Student: The target is the NEAT domain of iron-regulated surface determinant protein C from Staphylococcus aureus, and the binder is an antibody Fv.

Target: ADSGTLNYEVYKYNTNDTSIANDYFNKPAKYIKKNGKLYVQITVNHSHWITGMSIEGHKENIISKNTAKDERTSEFEVSKLNGKIDGKIDVYIDEKVNGKPFKYDHHYNITYKFNGPTDVAG

Starting design: VH: QVQLQQSGPRLVRPSQTLSLTCAISGDSDSNLLYYWSWIRQSPSRGLEWLGRTSLIDLGANKYAVSVESRITVNPDTSRNQFTLQLNSVTPEDTALYYCARSEYTLDTYRPFDYWGQGTLVTVSS VL: QSALTQPASVSGSPGQSITISCTGTSSDIGSDGYVHWYQQHPDKAPKVLLYEVSKRASGVSSRFSGSKSGNTASLTISGLQAEDQADYHCQSVTRSSLLVFGGGTKLTVL

Modelled complex:
Amino acid sequence: ADSGTLNYEVYKYNTNDTSIANDYFNKPAKYIKKNGKLYVQITVNHSHWITGMSIEGHKENIISKNTAKDERTSEFEVSKLNGKIDGKIDVYIDEKVNGKPFKYDHHYNITYKFNGPTDVAG
Amino acid sequence: QVQLQQSGPRLVRPSQTLSLTCAISGDSDSNLLYYWSWIRQSPSRGLEWLGRTSLIDLGANKYAVSVESRITVNPDTSRNQFTLQLNSVTPEDTALYYCARSEYTLDTYRPFDYWGQGTLVTVSS
Amino acid sequence: QSALTQPASVSGSPGQSITISCTGTSSDIGSDGYVHWYQQHPDKAPKVLLYEVSKRASGVSSRFSGSKSGNTASLTISGLQAEDQADYHCQSVTRSSLLVFGGGTKLTVL
């Protein structure tokens, strides 16, 4: 199949342990094979403060946004649909709570664990 | 210089709801985010993490499996506090209850760096 | 029963070294999982002693050290002093992002 659903989990960088970041990644993802290349389409919640993402050095290509749900879907070229692939996530929060400002500006390495269907060559 | 001040009743009858409040005061680092937890302690089980919330929306709450069907932890951001509600209590819920803070990060789970004073709750008829 | 196993008690004399173990399963501690240690004196809330296996909290003496091998973390106290008499708790996070404590260890300084 040239497209379908893609199970995955987000791990702490270079581990097999689920990251707190995993909660911001909606499941499942989608995969697309086109022009001999593999792509994944990933939807994140809390989109307004997840300000950047990359997988294998490829920056996200934002393909849709749902402002009402604070979500966006981004496409990434990937080398495989099964196994661990490293990426980066940027978090920027600049909000006031009870009149007090909170500014959170952090960049994290993360590891994606993809579990694609076995009948798709990767 | 953060202080966690607990309040709530110390005697609860079986089958009722245990309710505790943790009020947060003092200055937290405005460049950090935090989780807020309830932890209890008894001679038979030692320290037992019950669940956590956040005052800024950082995702869904998490609860210990042992109590997840009976527990609610609610943030009250406008009052800078959070509460524990534990339903259908039995004498096995008798314990010293603490609220505690931990730093939020995406990559590691940080230790509990500030704790409330503790509230001994007895469940007895 | 707690998810992490600690000895119920340990004792030592001033000046000696002692070690408190904390053992879980791979899902409780994991190969890359972090373990925190807390010290608790009577009638006080716990306070962080070591975090991320071996890092000392601010103000904690270098007499306290930590390590981990497989699914077992260890807290070692060298040069025991009377003030070290307290309860010691380990804490980790499961693969399901749930926090668990050991049963606690009472240290008696003889």
């Amino acid at each position: 199949a040239d497209s379908g659903t893609l199970n995955y989990e987000v791990y702490k960088y270079n581990t097999n342990d689920t990251s707190i970041a995993n909660d911001y990644f909606n499941k499942p993802a989608k995969y697309i094979k086109k022009n001999g290349k593999l792509y994944v389409q990933i939807t994140v919640n809390h989109s307004h403060w997840i300000t950047g993402m990359s997988i294998e050095g490829h920056k996200e290509n934002i393909i849709s946004k749902n402002t009402a749900k604070d979500e966006r879907t981004s496409e990434f070229e990937v080398s495989k649909l099964n196994g661990k692939i490293d990426g980066k996530i940027d978090v920027y929060i600049d909000e006031k709570v009870n009149g007090k400002p909170f500014k959170y500006d952090h960049h994290y390495n993360i590891t994606y664990k993809f579990n694609g269907p076995t009948d798709v060559a990767g | 210089q953060v202080q966690l001040q607990q309040s709530g009743p110390r005697l609860v009858r079986p089958s009722q709801t245990l309710s505790l409040t943790c009020a947060i005061s003092g200055d937290s680092d405005s460049n950090l985010l935090y989780y807020w937890s309830w932890i209890r302690q008894s001679p038979s089980r030692g320290l037992e993490w019950l669940g956590r919330t956040s005052l800024i929306d950082l995702g869904a709450n998490k609860y210990a499996v042992s109590v997840e069907s009976r527990i609610t932890v609610n943030p009250d951001t406008s009052r800078n506090q959070f509460t524990l509600q534990l339903n259908s209590v039995t004498p096995e819920d008798t314990a010293l209850y603490y609220c505690a803070r931990s730093e939020y990060t995406l990559d590691t789970y940080r230790p509990f760096d500030y704790w409330g004073q503790g509230t001994l709750v007895t469940v007895s008829s | 029963q707690s998810a992490l196993t600690q000895p119920a008690s340990v004792s030592g004399s001033p000046g000696q070294s002692i070690t408190i173990s904390c053992t879980g399963t791979s899902s409780d501690i994991g190969s890359d999982g972090y373990v925190h240690w807390y010290q608790q004196h009577p009638d006080k809330a716990p306070k962080v002693l070591l975090y991320e296996v071996s890092k000392r909290a601010s103000g904690v003496s270098s007499r306290f050290s930590g390590s981990k091998s497989g699914n077992t973390a260890s807290l070692t106290i060298s040069g025991l002093q009377a003030e070290d008499q307290a309860d010691y708790h380990c804490q980790s996070v499961t693969r399901s992002s749930l926090l668990v404590f050991g049963g606690g260890t009472k240290l008696t300084v003889l």

How does it sit?

Tutor: The structures, and the effects found by comparing them, are computed rather than measured. Numbering runs sequentially along each chain, with HC and LC marking the binder's heavy and light chains.

In CDR-H3, HC Leu106 nestles among target Ala21, Tyr24, Val91 and Tyr108. In CDR-H2, HC Ile56 lies against target Val97 and Phe102. Framework residue HC Lys62 forms a salt bridge with target Asp23, and the light chain reaches target Thr15 and Asn16.

Student: What do the replacements HC Ser30Pro and LC Gly33Tyr do?

Tutor: They are predicted to be slightly deleterious. In CDR-H1, proline preserves the backbone hydrogen bond to target Lys103. In CDR-L1, tyrosine rests on target Asp17, which glycine only grazes, and hydrogen-bonds to the backbone of target Thr18. However, HC Leu106 loses target Val91, which may offset these gains. The start remains the working design.

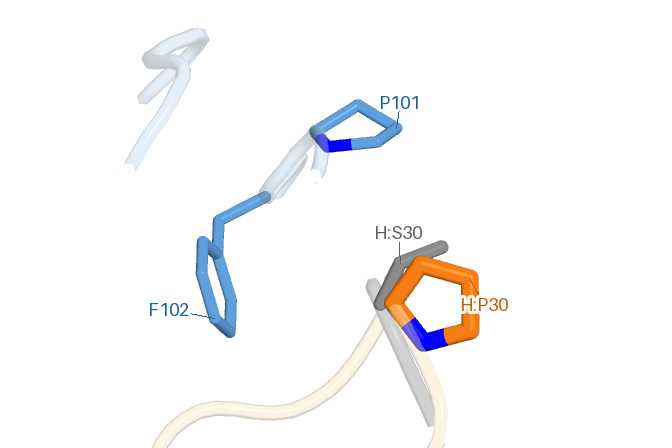
HC Ser30Pro near target Pro101 and Phe102, with the old side chain gray, the new one orange and target residues blue. The close-ups each come from a single predicted structure, whose polar contacts are dashed; a bond that most other predictions lack is treated as absent in the text.

Student: What about HC Asp107Val with HC Tyr109Phe, in CDR-H3?

Tutor: This step is predicted to be beneficial. Valine lies against target Tyr108 just as aspartate does. HC Tyr109 contacts target Lys12 and Ile20, whereas phenylalanine merely brushes Ile20. Elsewhere, HC Leu55 and HC Thr77 gain target Phe102, while some hydrogen bonds disappear. Shedding polar groups may make the loop easier to bury, but neither replacement can be credited alone. Both enter the working design.

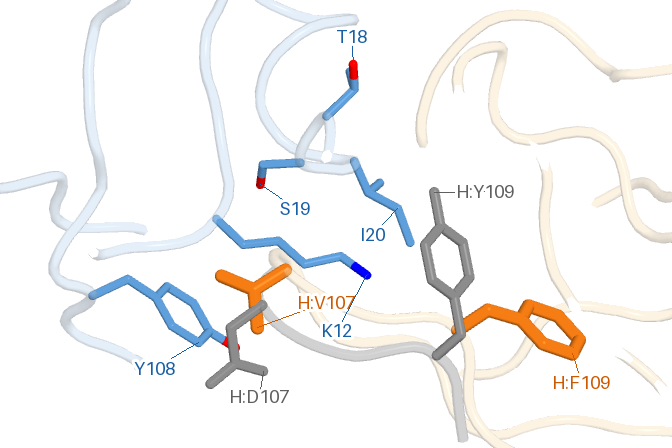
HC Asp107Val and HC Tyr109Phe with target Lys12, Ile20 and Tyr108.

Student: And HC Ser30Gln with HC Leu55Trp?

Tutor: The pair is predicted to weaken binding greatly. Beforehand, the serine skims target Lys103 and the CDR-H2 leucine leans on target Phe102. The variant cannot be placed reliably, so its contacts offer no explanation, and it is dropped.

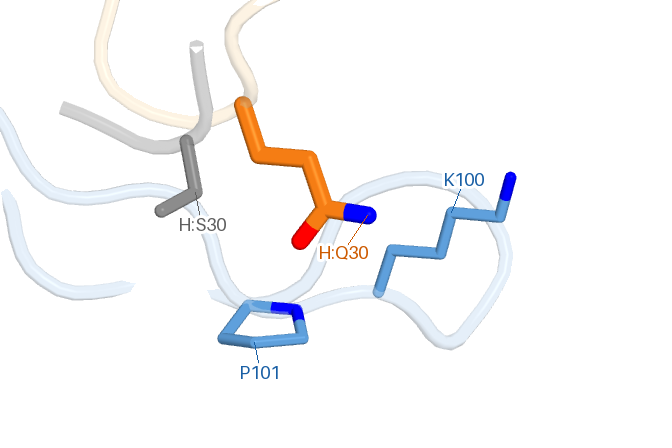
HC Ser30Gln beside target Lys100 and Pro101.

Student: How do HC Leu106Phe and HC Val107Asp fare?

Tutor: Together they are predicted to strengthen binding. Phenylalanine keeps leucine's contacts with target Ala21, Tyr24, Val91 and Tyr108, gives up Ile89, and adds packing against target Trp49, Ile93 and Tyr104. A larger, flat ring plausibly fills this aromatic pocket better. The restored aspartate still meets target Tyr108 and now forms a salt bridge with target Lys12.

The binder also shifts, bringing HC Leu32 in CDR-H1 onto target Val97, Lys100 and Phe102. Any of these changes could contribute, and both replacements are kept.

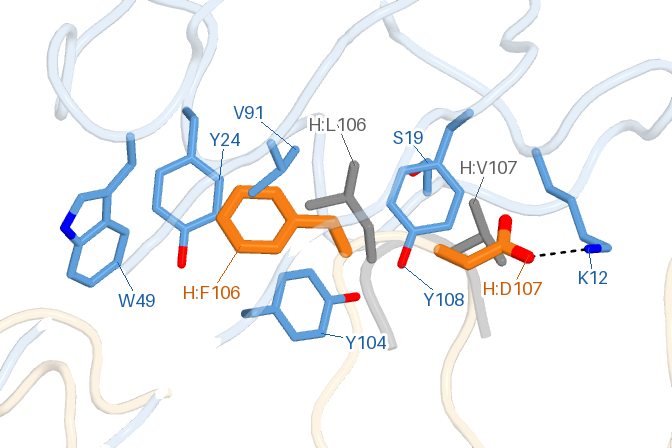
HC Leu106Phe and HC Val107Asp among target Lys12, Tyr24, Trp49, Val91, Tyr104 and Tyr108.

Student: What happens with HC Ile56Asn and LC Asp32Asn?

Tutor: They are predicted to be deleterious and are not kept. HC Ile56 sits against target Trp49 and Phe102, while asparagine makes only glancing contacts, probably because a polar amide suits those rings poorly. The CDR-L1 replacement gives up target Thr15. The binder moves, and HC Leu32 leaves its patch.

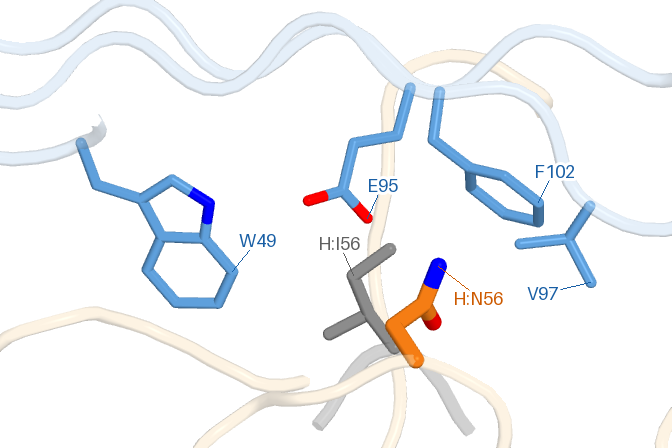
HC Ile56Asn with target Trp49, Glu95, Val97 and Phe102.

Student: What of HC Arg52Phe with HC Thr105Val?

Tutor: A large weakening of binding is predicted. In the working design, the CDR-H2 arginine pairs with the charge of target Asp23, and the CDR-H3 threonine hydrogen-bonds to target Tyr108. Neither new side chain can make such bonds. That is a possible cause, though no dependable arrangement emerges to check it against. The working design stands.

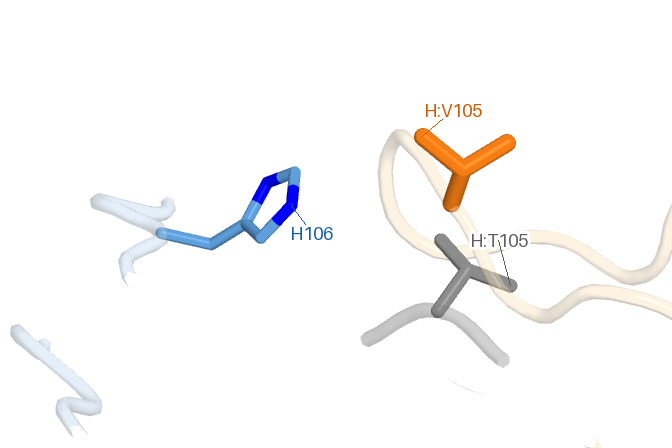
HC Thr105Val near target His106, with the old binder overlaid on the new pose.

Student: And HC Ser28Gln with HC Leu55Trp?

Tutor: This step is predicted to be strongly deleterious, so it is discarded. The CDR-H1 serine grazes target Lys100, and glutamine finds no lasting partner. Tryptophan, like leucine here, hardly reaches target Val97. Despite gains elsewhere, HC Phe106 loses target Ile93 and HC Asp107 loses its salt bridge. Both steps containing HC Leu55Trp fare badly, hinting that its bulk disturbs the fit indirectly, but it never appears alone.

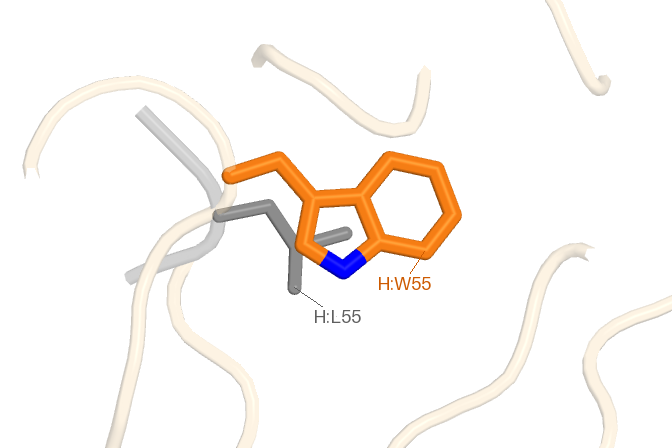
HC Leu55Trp, with no target residue near enough to be drawn.

Student: What do HC Leu32Lys and LC Asp32Met bring?

Tutor: They are predicted to weaken binding. Leucine covers target Val97, Lys100 and Phe102, but lysine retains only a faint touch on Phe102. A positive charge seems ill suited to a greasy patch beside another lysine. The light-chain methionine meets target Thr18 instead of Thr15, the binder shifts, and HC Asp57 loses target His46 and Trp49. Neither replacement is retained.

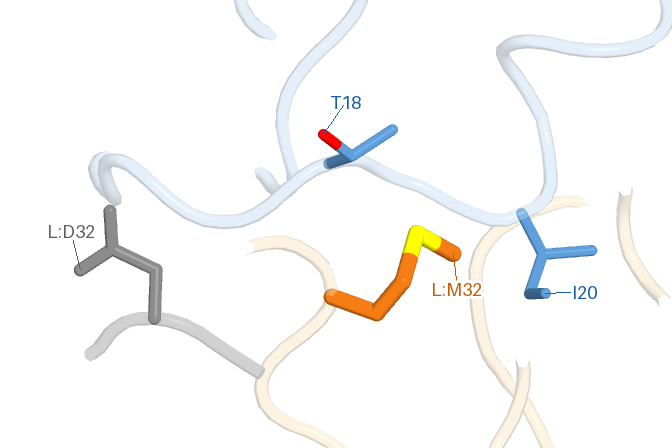
LC Asp32Met near target Thr18 and Ile20, with the old binder overlaid on the new pose.

Student: How about HC Tyr104Met and HC Thr105Phe?

Tutor: The prediction is severely deleterious. This step removes a CDR-H3 ring that lies against target Phe102 and the target's own Tyr104, along with the hydroxyl that bonds to target Tyr108. Either loss could matter, but the variant's placement is too uncertain to say. The working design is unchanged.

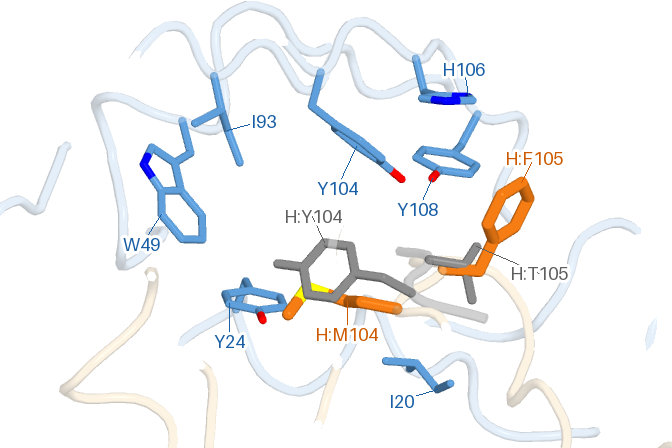
HC Tyr104Met and HC Thr105Phe with target Tyr24, Trp49, Tyr104, His106 and Tyr108.

Student: What follows from HC Tyr35Phe with HC Thr108Trp?

Tutor: Binding is predicted to weaken sharply, and both are left behind. In CDR-H1, tyrosine rests on target Ile20, which phenylalanine scarcely reaches. In CDR-H3, tryptophan contacts target Lys12 as threonine does, so its bulk brings no new partner. HC Ser30 and HC Leu33 gain contacts while HC Leu32 loses its patch, suggesting an unfavorable reseating of CDR-H1.

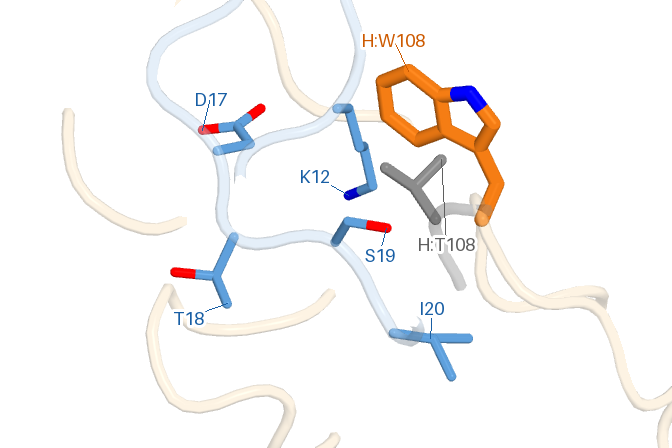
HC Thr108Trp beside target Lys12, Asp17, Thr18, Ser19 and Ile20.

Student: And HC Leu32Trp with HC Thr105Val?

Tutor: This pair is predicted to be highly deleterious and is set aside. No trustworthy pose results. Tryptophan may be too large for leucine's place against target Val97, Lys100 and Phe102, and valine cannot keep the hydrogen bond to target Tyr108. Each step removing the HC Thr105 hydroxyl does very poorly, although always alongside another replacement.

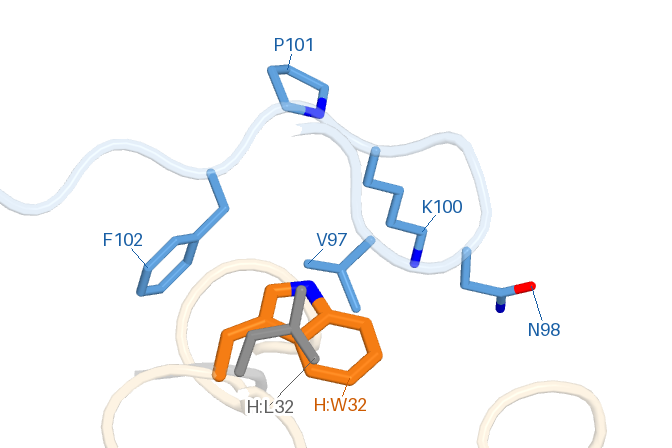
HC Leu32Trp with target Val97, Asn98, Lys100, Pro101 and Phe102.

Student: What about HC Leu32Lys with LC Tyr34Ser?

Tutor: They are predicted to weaken binding greatly. Lysine again only skims target Phe102. The CDR-L1 tyrosine lies along target Lys12 and makes a backbone hydrogen bond with target Asp17, while the small serine keeps just a trace of the Lys12 contact. The binder shifts, taking HC Ile56 off target Trp49 and Phe102. Losses on both chains may explain the size of the drop. Neither replacement goes forward.

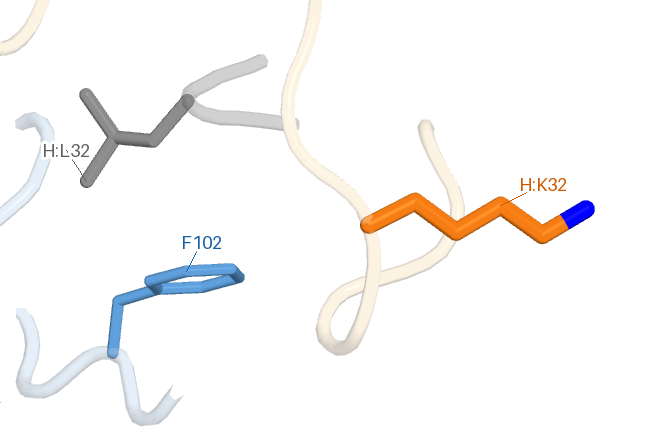
HC Leu32Lys near target Phe102, with the old binder overlaid on the new pose.

Student: How do HC Asn31Thr and HC Ile56Val compare?

Tutor: They are predicted to be beneficial, and both join the working design. In CDR-H1, asparagine has no stable target contact, and threonine lightly touches target Lys100. Valine keeps isoleucine's packing against target Trp49 and Phe102, unlike the earlier asparagine, which fits a preference for a nonpolar side chain there. These small contact changes do not explain the gain.

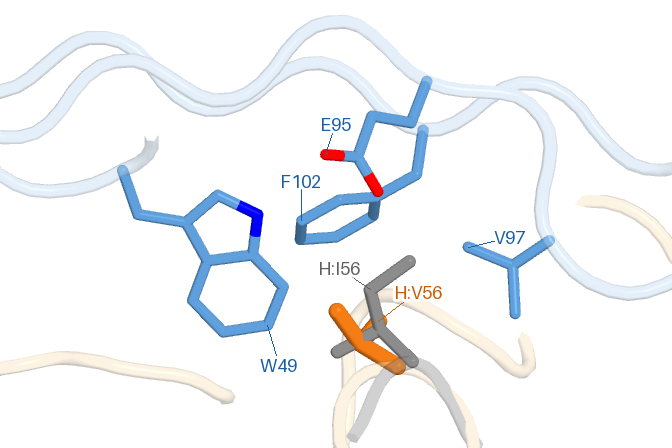
HC Ile56Val with target Trp49, Glu95, Val97 and Phe102.

Student: And HC Phe106Met with HC Asp107Met?

Tutor: This step is predicted to be strongly deleterious. HC Met106 stays in the pocket but lacks the ring's contacts with target Trp49 and Ile93. HC Met107 keeps target Tyr108 and reaches Ile110, yet forfeits the salt bridge to target Lys12. HC Leu32 also leaves its patch. A less filled pocket and a missing charge pair are plausible causes. The working design stays.

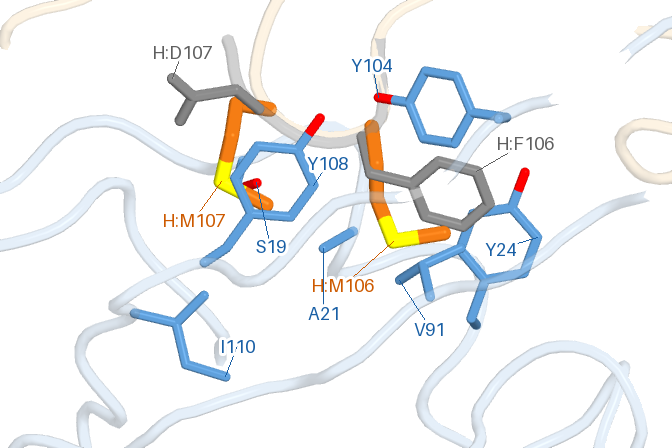
HC Phe106Met and HC Asp107Met among target Ala21, Tyr24, Val91, Tyr104, Tyr108 and Ile110.

Student: Which design is best overall?

Tutor: The one carrying HC Asn31Thr, HC Ile56Val, HC Leu106Phe and HC Tyr109Phe, with HC Asp107 restored and the light chain unchanged. It is predicted to bind far better than the start, and its interface is modelled with confidence.

Final design: VH: QVQLQQSGPRLVRPSQTLSLTCAISGDSDSTLLYYWSWIRQSPSRGLEWLGRTSLVDLGANKYAVSVESRITVNPDTSRNQFTLQLNSVTPEDTALYYCARSEYTFDTFRPFDYWGQGTLVTVSS VL: QSALTQPASVSGSPGQSITISCTGTSSDIGSDGYVHWYQQHPDKAPKVLLYEVSKRASGVSSRFSGSKSGNTASLTISGLQAEDQADYHCQSVTRSSLLVFGGGTKLTVL

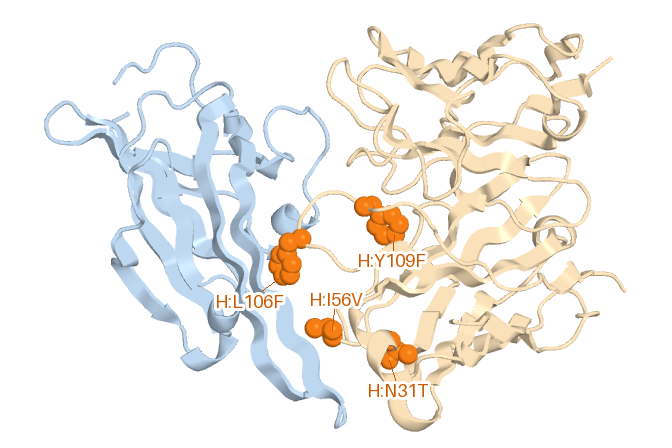
The whole final complex, with the target pale blue, the binder pale orange and side chains that differ from the start as orange spheres.

Student: What does this target want from a binder?

Tutor: The replacements come in pairs, so individual preferences are inferences. The predictions favor an aromatic ring at HC position 106, in the pocket lined by target Tyr24, Trp49, Val91, Ile93, Tyr104 and Tyr108. Around it they favor the ring of HC Tyr104, the HC Thr105 hydroxyl for target Tyr108, and, alongside HC Phe106, the HC Asp107 charge for target Lys12.

They also favor modest nonpolar side chains around target Phe102, namely HC Leu32 and HC Val56, with HC Tyr35 and HC Phe109 against target Ile20 and LC Tyr34 against target Lys12. They disfavor charge or great bulk at HC position 32, a polar amide at HC position 56, tryptophan at HC positions 55 and 108, and trading hydrogen-bonding or charge-paired side chains such as HC Thr105 and HC Arg52 for greasy ones.